An arginine on a helix of the target, with a long stem to pack against and a charged tip for hydrogen bonds, meets the CDR2 loop of a 124-residue nanobody. The target is an NADPH-dependent FMN reductase-like domain-containing protein from Paenibacillaceae.

Target sequence: MNIVIIAGSNRKGATSTRLAEYVEGLIKEQHANVKLFDLYRSPVPFYSTDQPYSDHAALKELKQAVLNADGIILATPEYHGSISGVLKNALDHLSQEHFGNKPVLSMSSSGGAVGVSSLQQLQAIVRNLHGINMPEWISIGGEQRNWFEPGGSGVGHDMEVRIRRALGAFLEFTQRLAVKV

Starting nanobody: QVQLQESGGGLVQAGGSLRLSCTTSGFTSKFSVLSWFRQAPGEEREFVGEILTLGAITRYADSVKGRFTISRDNAKNTFYLQMNSLKTEDTAVYYCARESLLELMLGREDDPPWGQGTQVTVSS

This is the structural model for those sequences.
Amino acid sequence: MNIVIIAGSNRKGATSTRLAEYVEGLIKEQHANVKLFDLYRSPVPFYSTDQPYSDHAALKELKQAVLNADGIILATPEYHGSISGVLKNALDHLSQEHFGNKPVLSMSSSGGAVGVSSLQQLQAIVRNLHGINMPEWISIGGEQRNWFEPGGSGVGHDMEVRIRRALGAFLEFTQRLAVKV
Amino acid sequence: QVQLQESGGGLVQAGGSLRLSCTTSGFTSKFSVLSWFRQAPGEEREFVGEILTLGAITRYADSVKGRFTISRDNAKNTFYLQMNSLKTEDTAVYYCARESLLELMLGREDDPPWGQGTQVTVSS
Repeated sequence: MNIVIIAGSNRKGATSTRLAEYVEGLIKEQHANVKLFDLYRSPVPFYSTDQPYSDHAALKELKQAVLNADGIILATPEYHGSISGVLKNALDHLSQEHFGNKPVLSMSSSGGAVGVSSLQQLQAIVRNLHGINMPEWISIGGEQRNWFEPGGSGVGHDMEVRIRRALGAFLEFTQRLAVKV
Repeated sequence: QVQLQESGGGLVQAGGSLRLSCTTSGFTSKFSVLSWFRQAPGEEREFVGEILTLGAITRYADSVKGRFTISRDNAKNTFYLQMNSLKTEDTAVYYCARESLLELMLGREDDPPWGQGTQVTVSS
């Protein structure tokens, strides 16, 4: 079972990236194959229908990672009530070939209490890409962000339980839907 | 077929300790929650505690927190409930259950499969 995580921030030390890394660690403990694609470390070009992209190494890696994945995890900060521009741009390079019939778990971080607006927009994007939205998502907001800061105390017990329940359901669904394409 | 068998119940004096076992077989799900429930005569079945297989994190009912501990042995497909500082109100039939995290998220139409249970009696 192959999982790809797209960390959708271009900021060093972003909370959403640290959340993605936390989830990556949990998947590795289960001995599942996981690849974290960090858009800060591996930015991709602005999408254009007029541009040939055949030689762009980071874009080829992104496309191949998602193509080979059985399940997809998307992590984003909430910017202006929406997903990050860098995540949207990366998703604009992808299609039904990469997302079709695959479970997608959405995760967000917000400076406000809850980052629901970005998660709702991800549902629409994922549906358009023919991905299967998980019924539950992971949202980190307000004081919960401090748990991911340097020197932080870690995720509180109740949130840790919620993260593991949502992730476990996603991994189980992904395993059941894994098919040869 | 999922099969669950509780064992280790018995009679114990208040303040004593007891360890229950739940042996499970027939699993088709890797990402699950294992739970302990109990039912006293004439009462509804109540939650005692749970352990998630993803990262082995536990949660307990307030009435047993600090006194009961859940653990697992993956090699034996066995889960344990260590009960310390037992009180007469802990007298009940104890049941274990296993549920897929996916099925929990999607909602269940029926109760989880139950074992036969094991009787715990705490005398004063």

That arginine is Arg164, with each chain numbered sequentially rather than by an antibody scheme. All structures and binding effects here are computed, not measured.

## Arg59Thr

Q: Does Arg59Thr in CDR2 make this nanobody a better binder?

A: Yes, it is predicted to. The arginine only grazes target His157, whereas threonine forms a hydrogen bond with it, so the short side chain seems to suit the distance. In CDR1, Ser29 gains a hydrogen bond to target Arg176, while Lys30 loses its bond to the backbone of target Gln30. Thr59 is kept.

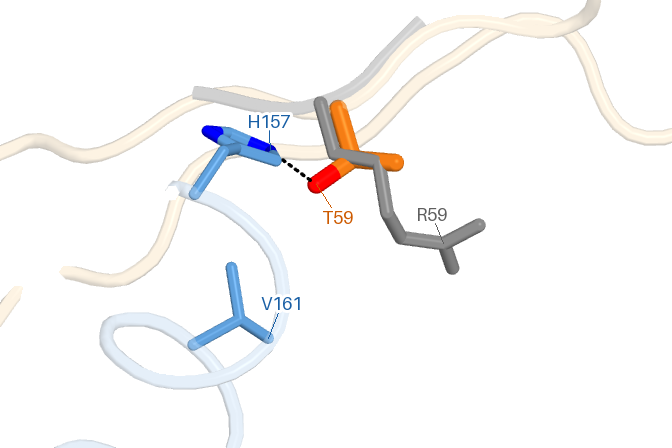
Arg59Thr, with the old side chain gray, the new one orange, and target His157 and Val161 blue. These views use one predicted model apiece and draw its polar contacts as dashes; some don't hold up in repeat predictions, and the text doesn't count them.

## Gly55Thr

Q: Is binding diminished in the Gly55Thr variant?

A: Yes, predicted binding is diminished. The new CDR2 threonine packs against and hydrogen-bonds to target Arg164, which glycine hardly reaches. However, binder Leu54 loses its backbone hydrogen bond to that arginine, and binder Ser29 loses its bonds to target Glu172 and Arg176. The losses probably outweigh the gains, and Gly55 stays.

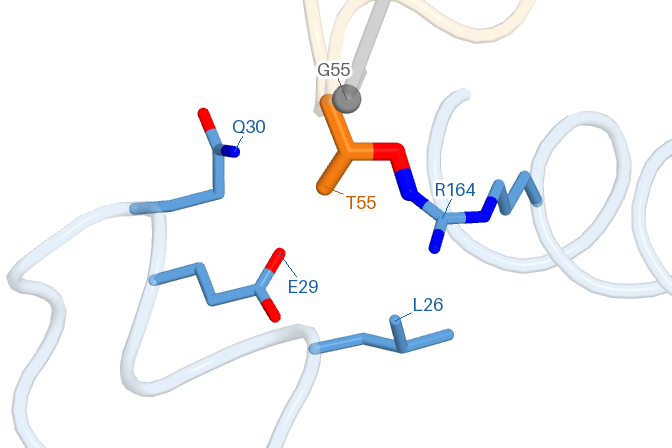
Gly55Thr beside target Leu26, Glu29, Gln30 and Arg164.

## Thr59Asn

Q: Does the Thr59Asn variant bind less or more avidly than the best design so far?

A: Less avidly, by prediction. Asparagine is also polar, but it misses the hydrogen bond to target His157, which suggests that the placement of the polar group matters. Thr59 remains.

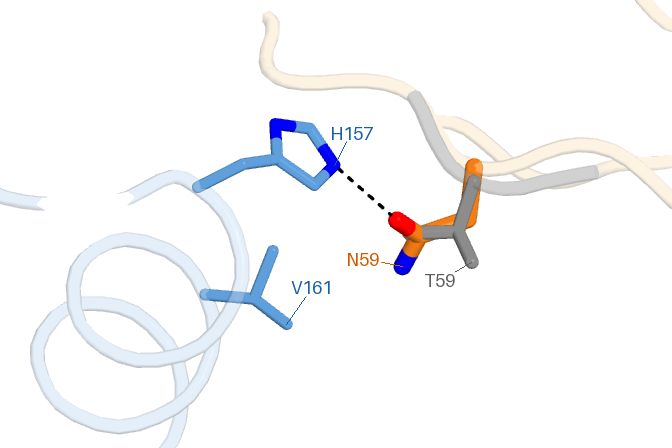
Thr59Asn near target His157 and Val161.

## Leu102Val

Q: Could Leu102Val in CDR3 cost the binder some of its grip?

A: Yes, the modelled grip loosens. Leucine rests against target Glu172, Phe173 and Arg176. The shorter valine no longer reaches Arg176, a likely reason for the decline, and the design retains Leu102.

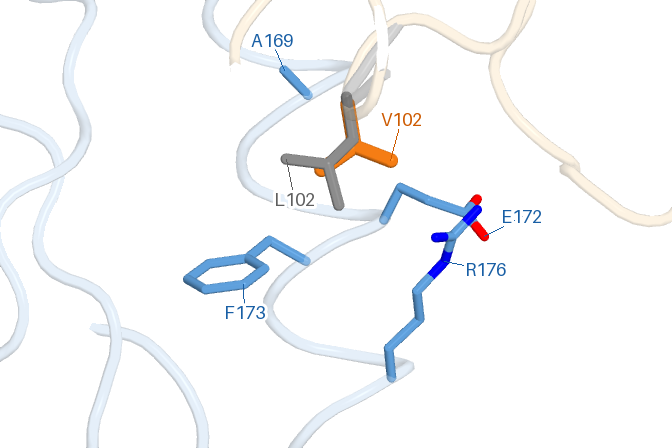
Leu102Val with target Ala169, Glu172, Phe173 and Arg176.

## Leu104Tyr, Met105Phe and Glu109Gly

Q: Together, the CDR3 mutations Leu104Tyr, Met105Phe and Glu109Gly would impair recognition of the target. True?

A: True, predicted recognition is greatly impaired. Phe105 keeps methionine's contacts with target Pro135, Glu136 and Ala169 but loses Met134. Tyr104 gives up leucine's faint touch on target Arg165, and position 109 has no lasting contact before or after. These small shifts do not readily explain so large a drop, and no single mutation can be blamed. None is kept.

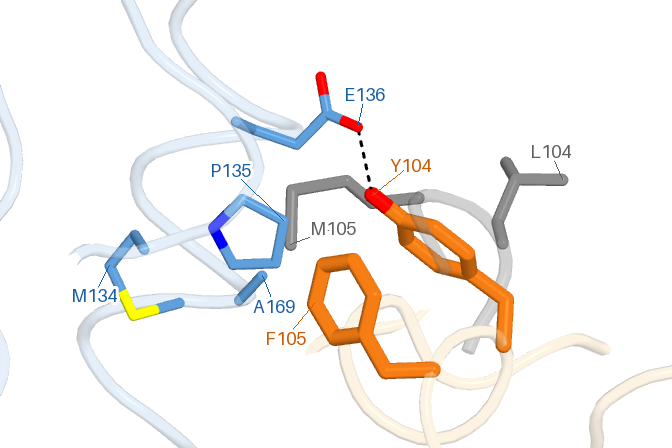
Met105Phe and Leu104Tyr near target Met134, Pro135, Glu136 and Ala169, with the old binder laid onto the new pose.

## Thr59Ala

Q: Does Thr59Ala reduce the binder's affinity?

A: Yes, it reduces the computed affinity. Alanine has no hydroxyl, so the hydrogen bond to target His157 disappears. Gains elsewhere, including a bond from binder Ser100 to target Arg176, apparently do not compensate. Threonine stays.

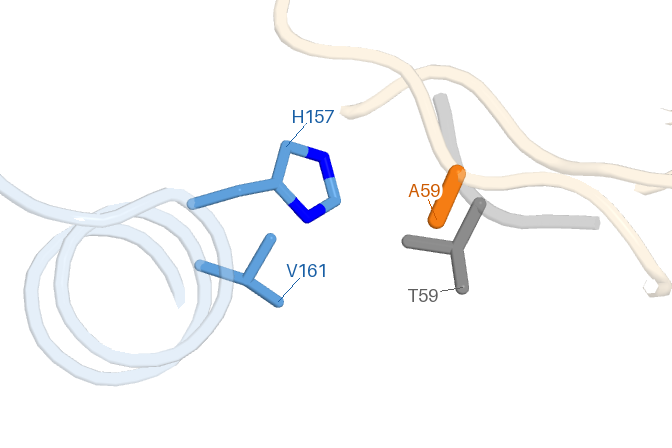
Thr59Ala beside target His157 and Val161.

## Leu54Phe

Q: Does Leu54Phe in CDR2 make for a better binder?

A: Yes, in the prediction it does. Leucine lies against target Gln30, Arg164 and Leu167. Phenylalanine preserves these contacts and the backbone hydrogen bond to Arg164, and also reaches target Leu26, Gly168 and Leu171. The broad ring probably fills this largely nonpolar patch more completely, although binder Ile57 slips away from target His157 and Val161. Phe54 is carried forward.

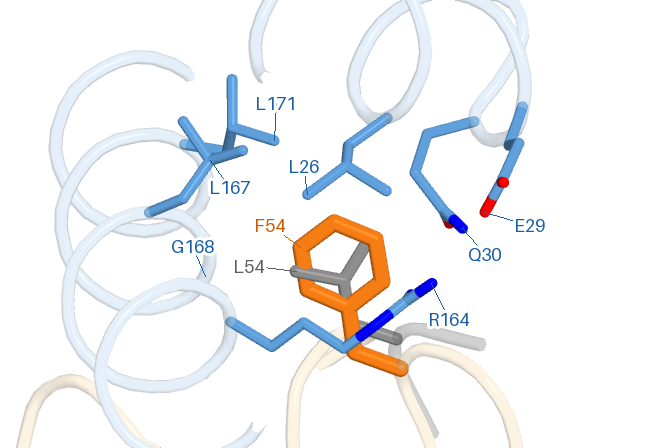
Leu54Phe among target Leu26, Gln30, Arg164, Leu167, Gly168 and Leu171.

## Leu101Val

Q: Is binding diminished in the Leu101Val variant?

A: No, predicted binding is about the same. This CDR3 valine still meets target Arg165 and Ala169 but loses Gly168, while binder Lys30 and Phe31 lose contacts with target Glu172. A smaller nonpolar side chain seems adequate here, but with no clear gain the best design so far keeps Leu101.

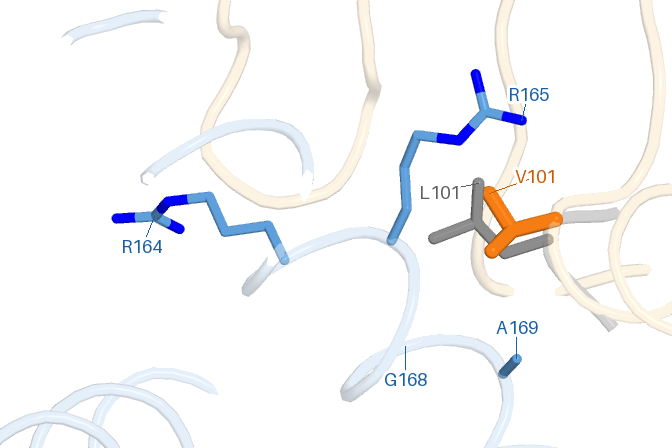
Leu101Val with target Arg164, Arg165, Gly168 and Ala169.

## Ser29Arg, Thr59Ser and Leu104Lys

Q: Does a variant with Ser29Arg, Thr59Ser and Leu104Lys bind less or more avidly than the best design so far?

A: It is expected to bind less avidly. In CDR1, Arg29 replaces serine's hydrogen bond to target Glu172 with a salt bridge, but sits close to the positive target Arg176. Binder Lys104 likewise brings a positive charge near target Arg165, and binder Ser59 misses the bond to target His157. Repulsion and the lost bond may both contribute, and all three mutations are dropped.

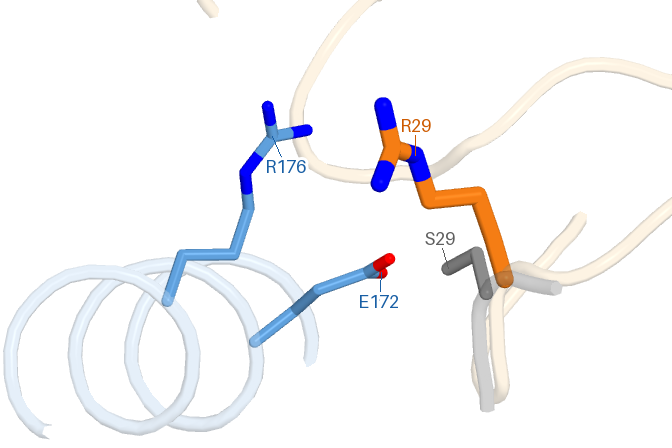
Ser29Arg near target Glu172 and Arg176.

## Ile57Val, Leu101Val and Met105Ala

Q: Could Ile57Val, Leu101Val and Met105Ala together cost the binder some grip?

A: No, the predicted grip tightens. Val57 in CDR2 still leans on target Arg164, and Val101 in CDR3 still covers target Arg165, Gly168 and Ala169. Binder Ala105 retains target Glu136 but gives up Met134, Pro135 and Ala169. The contacts do not explain the gain, though smaller side chains may let the loops settle more easily. The credit belongs to the set, and all three are kept.

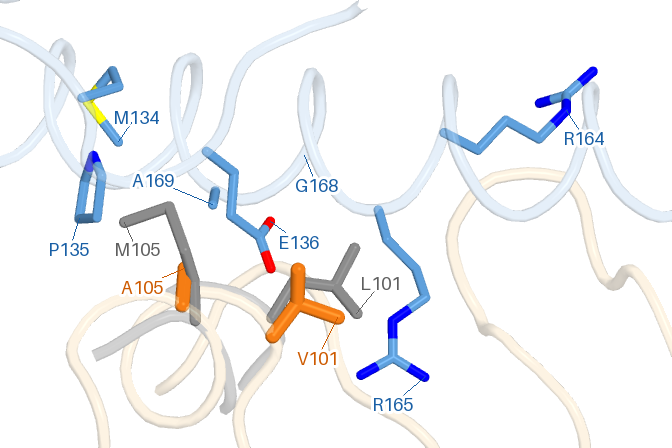
Met105Ala and Leu101Val with target Met134, Pro135, Glu136, Arg165, Gly168 and Ala169.

## Phe54Leu

Q: Restoring leucine through Phe54Leu would impair recognition. True?

A: True, modelled recognition is impaired. Target Leu26, Gly168 and Leu171 fall out of this residue's reach, while its backbone bond to target Arg164 survives. That points to the ring's wider packing as its advantage, and Phe54 stays.

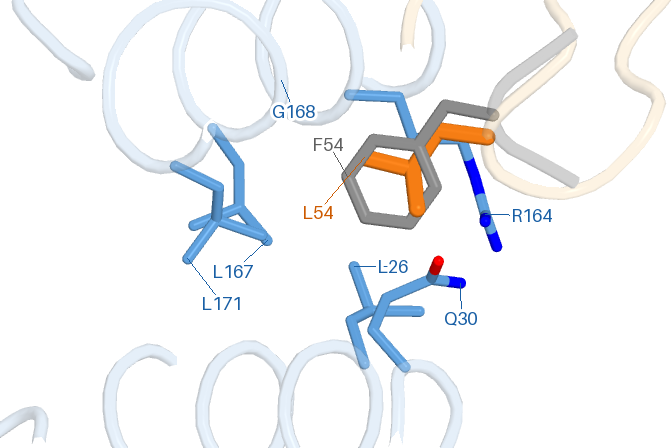
Phe54Leu among target Leu26, Gln30, Arg164, Leu167, Gly168 and Leu171.

## Ala105Trp

Q: Does Ala105Trp reduce affinity for the target?

A: Yes, predicted affinity falls sharply. Alanine touches only target Glu136, while tryptophan also spreads over Met134, Pro135, Ala169 and Phe173. More contact need not mean a better fit, and the bulky ring may be hard to accommodate between CDR3 and this target loop. Ala105 is retained.

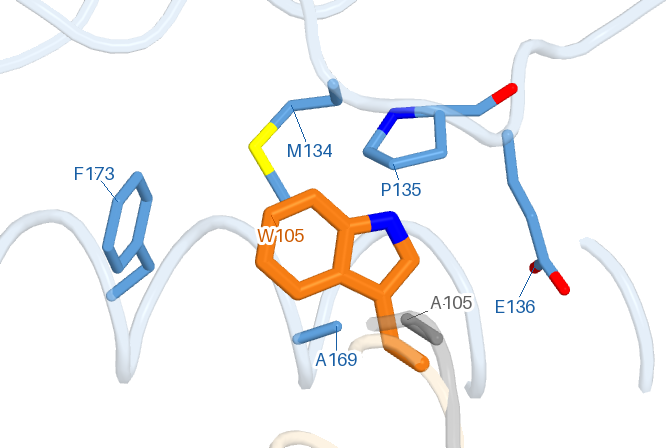
Ala105Trp beside target Met134, Pro135, Glu136, Ala169 and Phe173.

## Phe54Leu, Thr59Arg and Val101Leu

Q: Do the reversions Phe54Leu, Thr59Arg and Val101Leu make this a better binder?

A: No, a far worse one by prediction. Binder Leu54 loses target Leu26, Gly168 and Leu171, and binder Arg59 loses the hydrogen bond to target His157. Leu101 touches the same target residues as valine. The earlier single mutations suggest that positions 54 and 59 account for much of the drop. The best design so far is unchanged.

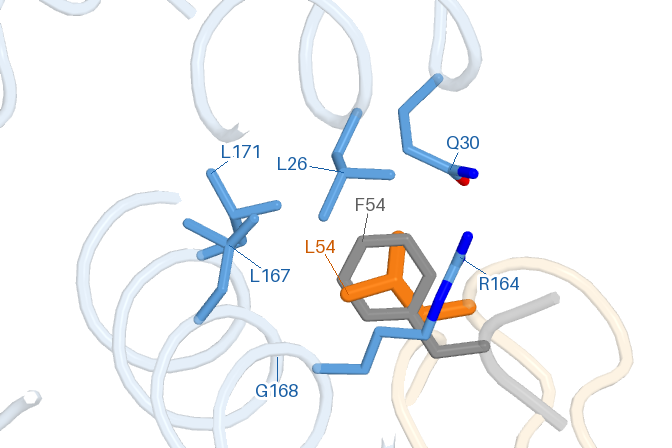
Phe54Leu in this variant, with target Leu26, Gln30, Arg164, Leu167, Gly168 and Leu171.

## Ser29Glu, Gly55Gln and Val57Asp

Q: Is binding diminished in the variant with Ser29Glu, Gly55Gln and Val57Asp?

A: Yes, computed binding is greatly diminished. Binder Asp57 leaves target Arg164 for His157 and brings its negative charge near target Glu160. Binder Gln55 packs against and hydrogen-bonds to Arg164, while neighboring Phe54 loses its backbone bond to that arginine and its contact with target Leu167. Binder Glu29, like the serine it replaces, only skims target Glu172 and Arg176. The CDR2 mutations are the likelier causes, though neither is isolated, and the set is discarded.

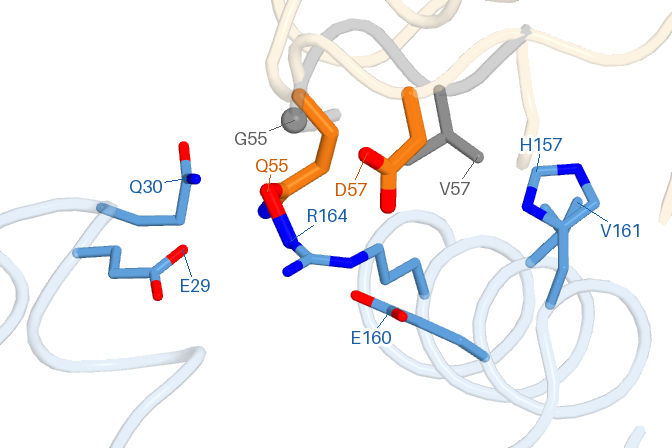
Val57Asp and Gly55Gln near target Gln30, His157, Glu160, Val161 and Arg164.

## Gly55Trp

Q: Does the Gly55Trp variant bind less or more avidly than the best design so far?

A: Less avidly, as modelled. Glycine merely brushes target Arg164, whereas tryptophan hydrogen-bonds to target Glu29 and lies against Leu26, Gln30, Arg164, Leu167 and Gly168. Yet binder Phe54 again loses target Leu167 and its backbone bond to Arg164. That bond disappears with threonine, glutamine and tryptophan alike, suggesting that a side chain at position 55 disturbs its neighbor. Gly55 stays.

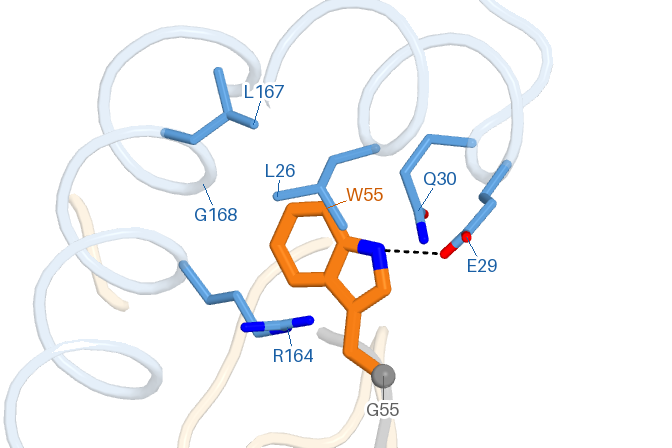
Gly55Trp with target Leu26, Glu29, Gln30, Arg164, Leu167 and Gly168.

## The resulting design

The best design overall carries Leu54Phe, Ile57Val, Arg59Thr, Leu101Val and Met105Ala. It is predicted to bind far better than the starting nanobody, and its interface is modelled with confidence.

Final nanobody: QVQLQESGGGLVQAGGSLRLSCTTSGFTSKFSVLSWFRQAPGEEREFVGEILTFGAVTTYADSVKGRFTISRDNAKNTFYLQMNSLKTEDTAVYYCARESVLELALGREDDPPWGQGTQVTVSS

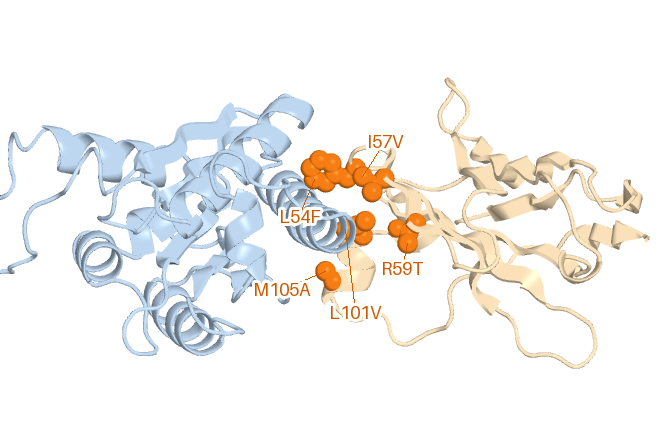
The whole final complex, with the target pale blue, the binder pale orange, and side chains that differ from the start as orange spheres.

## What the target wants

In CDR2, the predictions favor phenylalanine at position 54, with its ring reaching target Leu26, Leu167 and Leu171 and its backbone bonded to Arg164. They also favor glycine at 55, a nonpolar residue such as valine at 57, and threonine at 59 to hydrogen-bond with target His157.

In CDR3, they favor leucine at 102, long enough to reach target Arg176, and accept valine or leucine at 101. Alanine appears to suit 105, although its benefit is seen only alongside other mutations. In CDR1, Lys30 meets target Glu172 and Phe31 covers target Gln30, Gly168 and Leu171, but alternatives to them are untested.

The predictions argue against side chains at binder position 55, large aromatic rings at 105, and replacements at 59 that lose the bond to target His157. More tentatively, since the evidence comes from combined mutations, they disfavor positive charges beside target Arg165 or Arg176 and a negative charge beside target Glu160.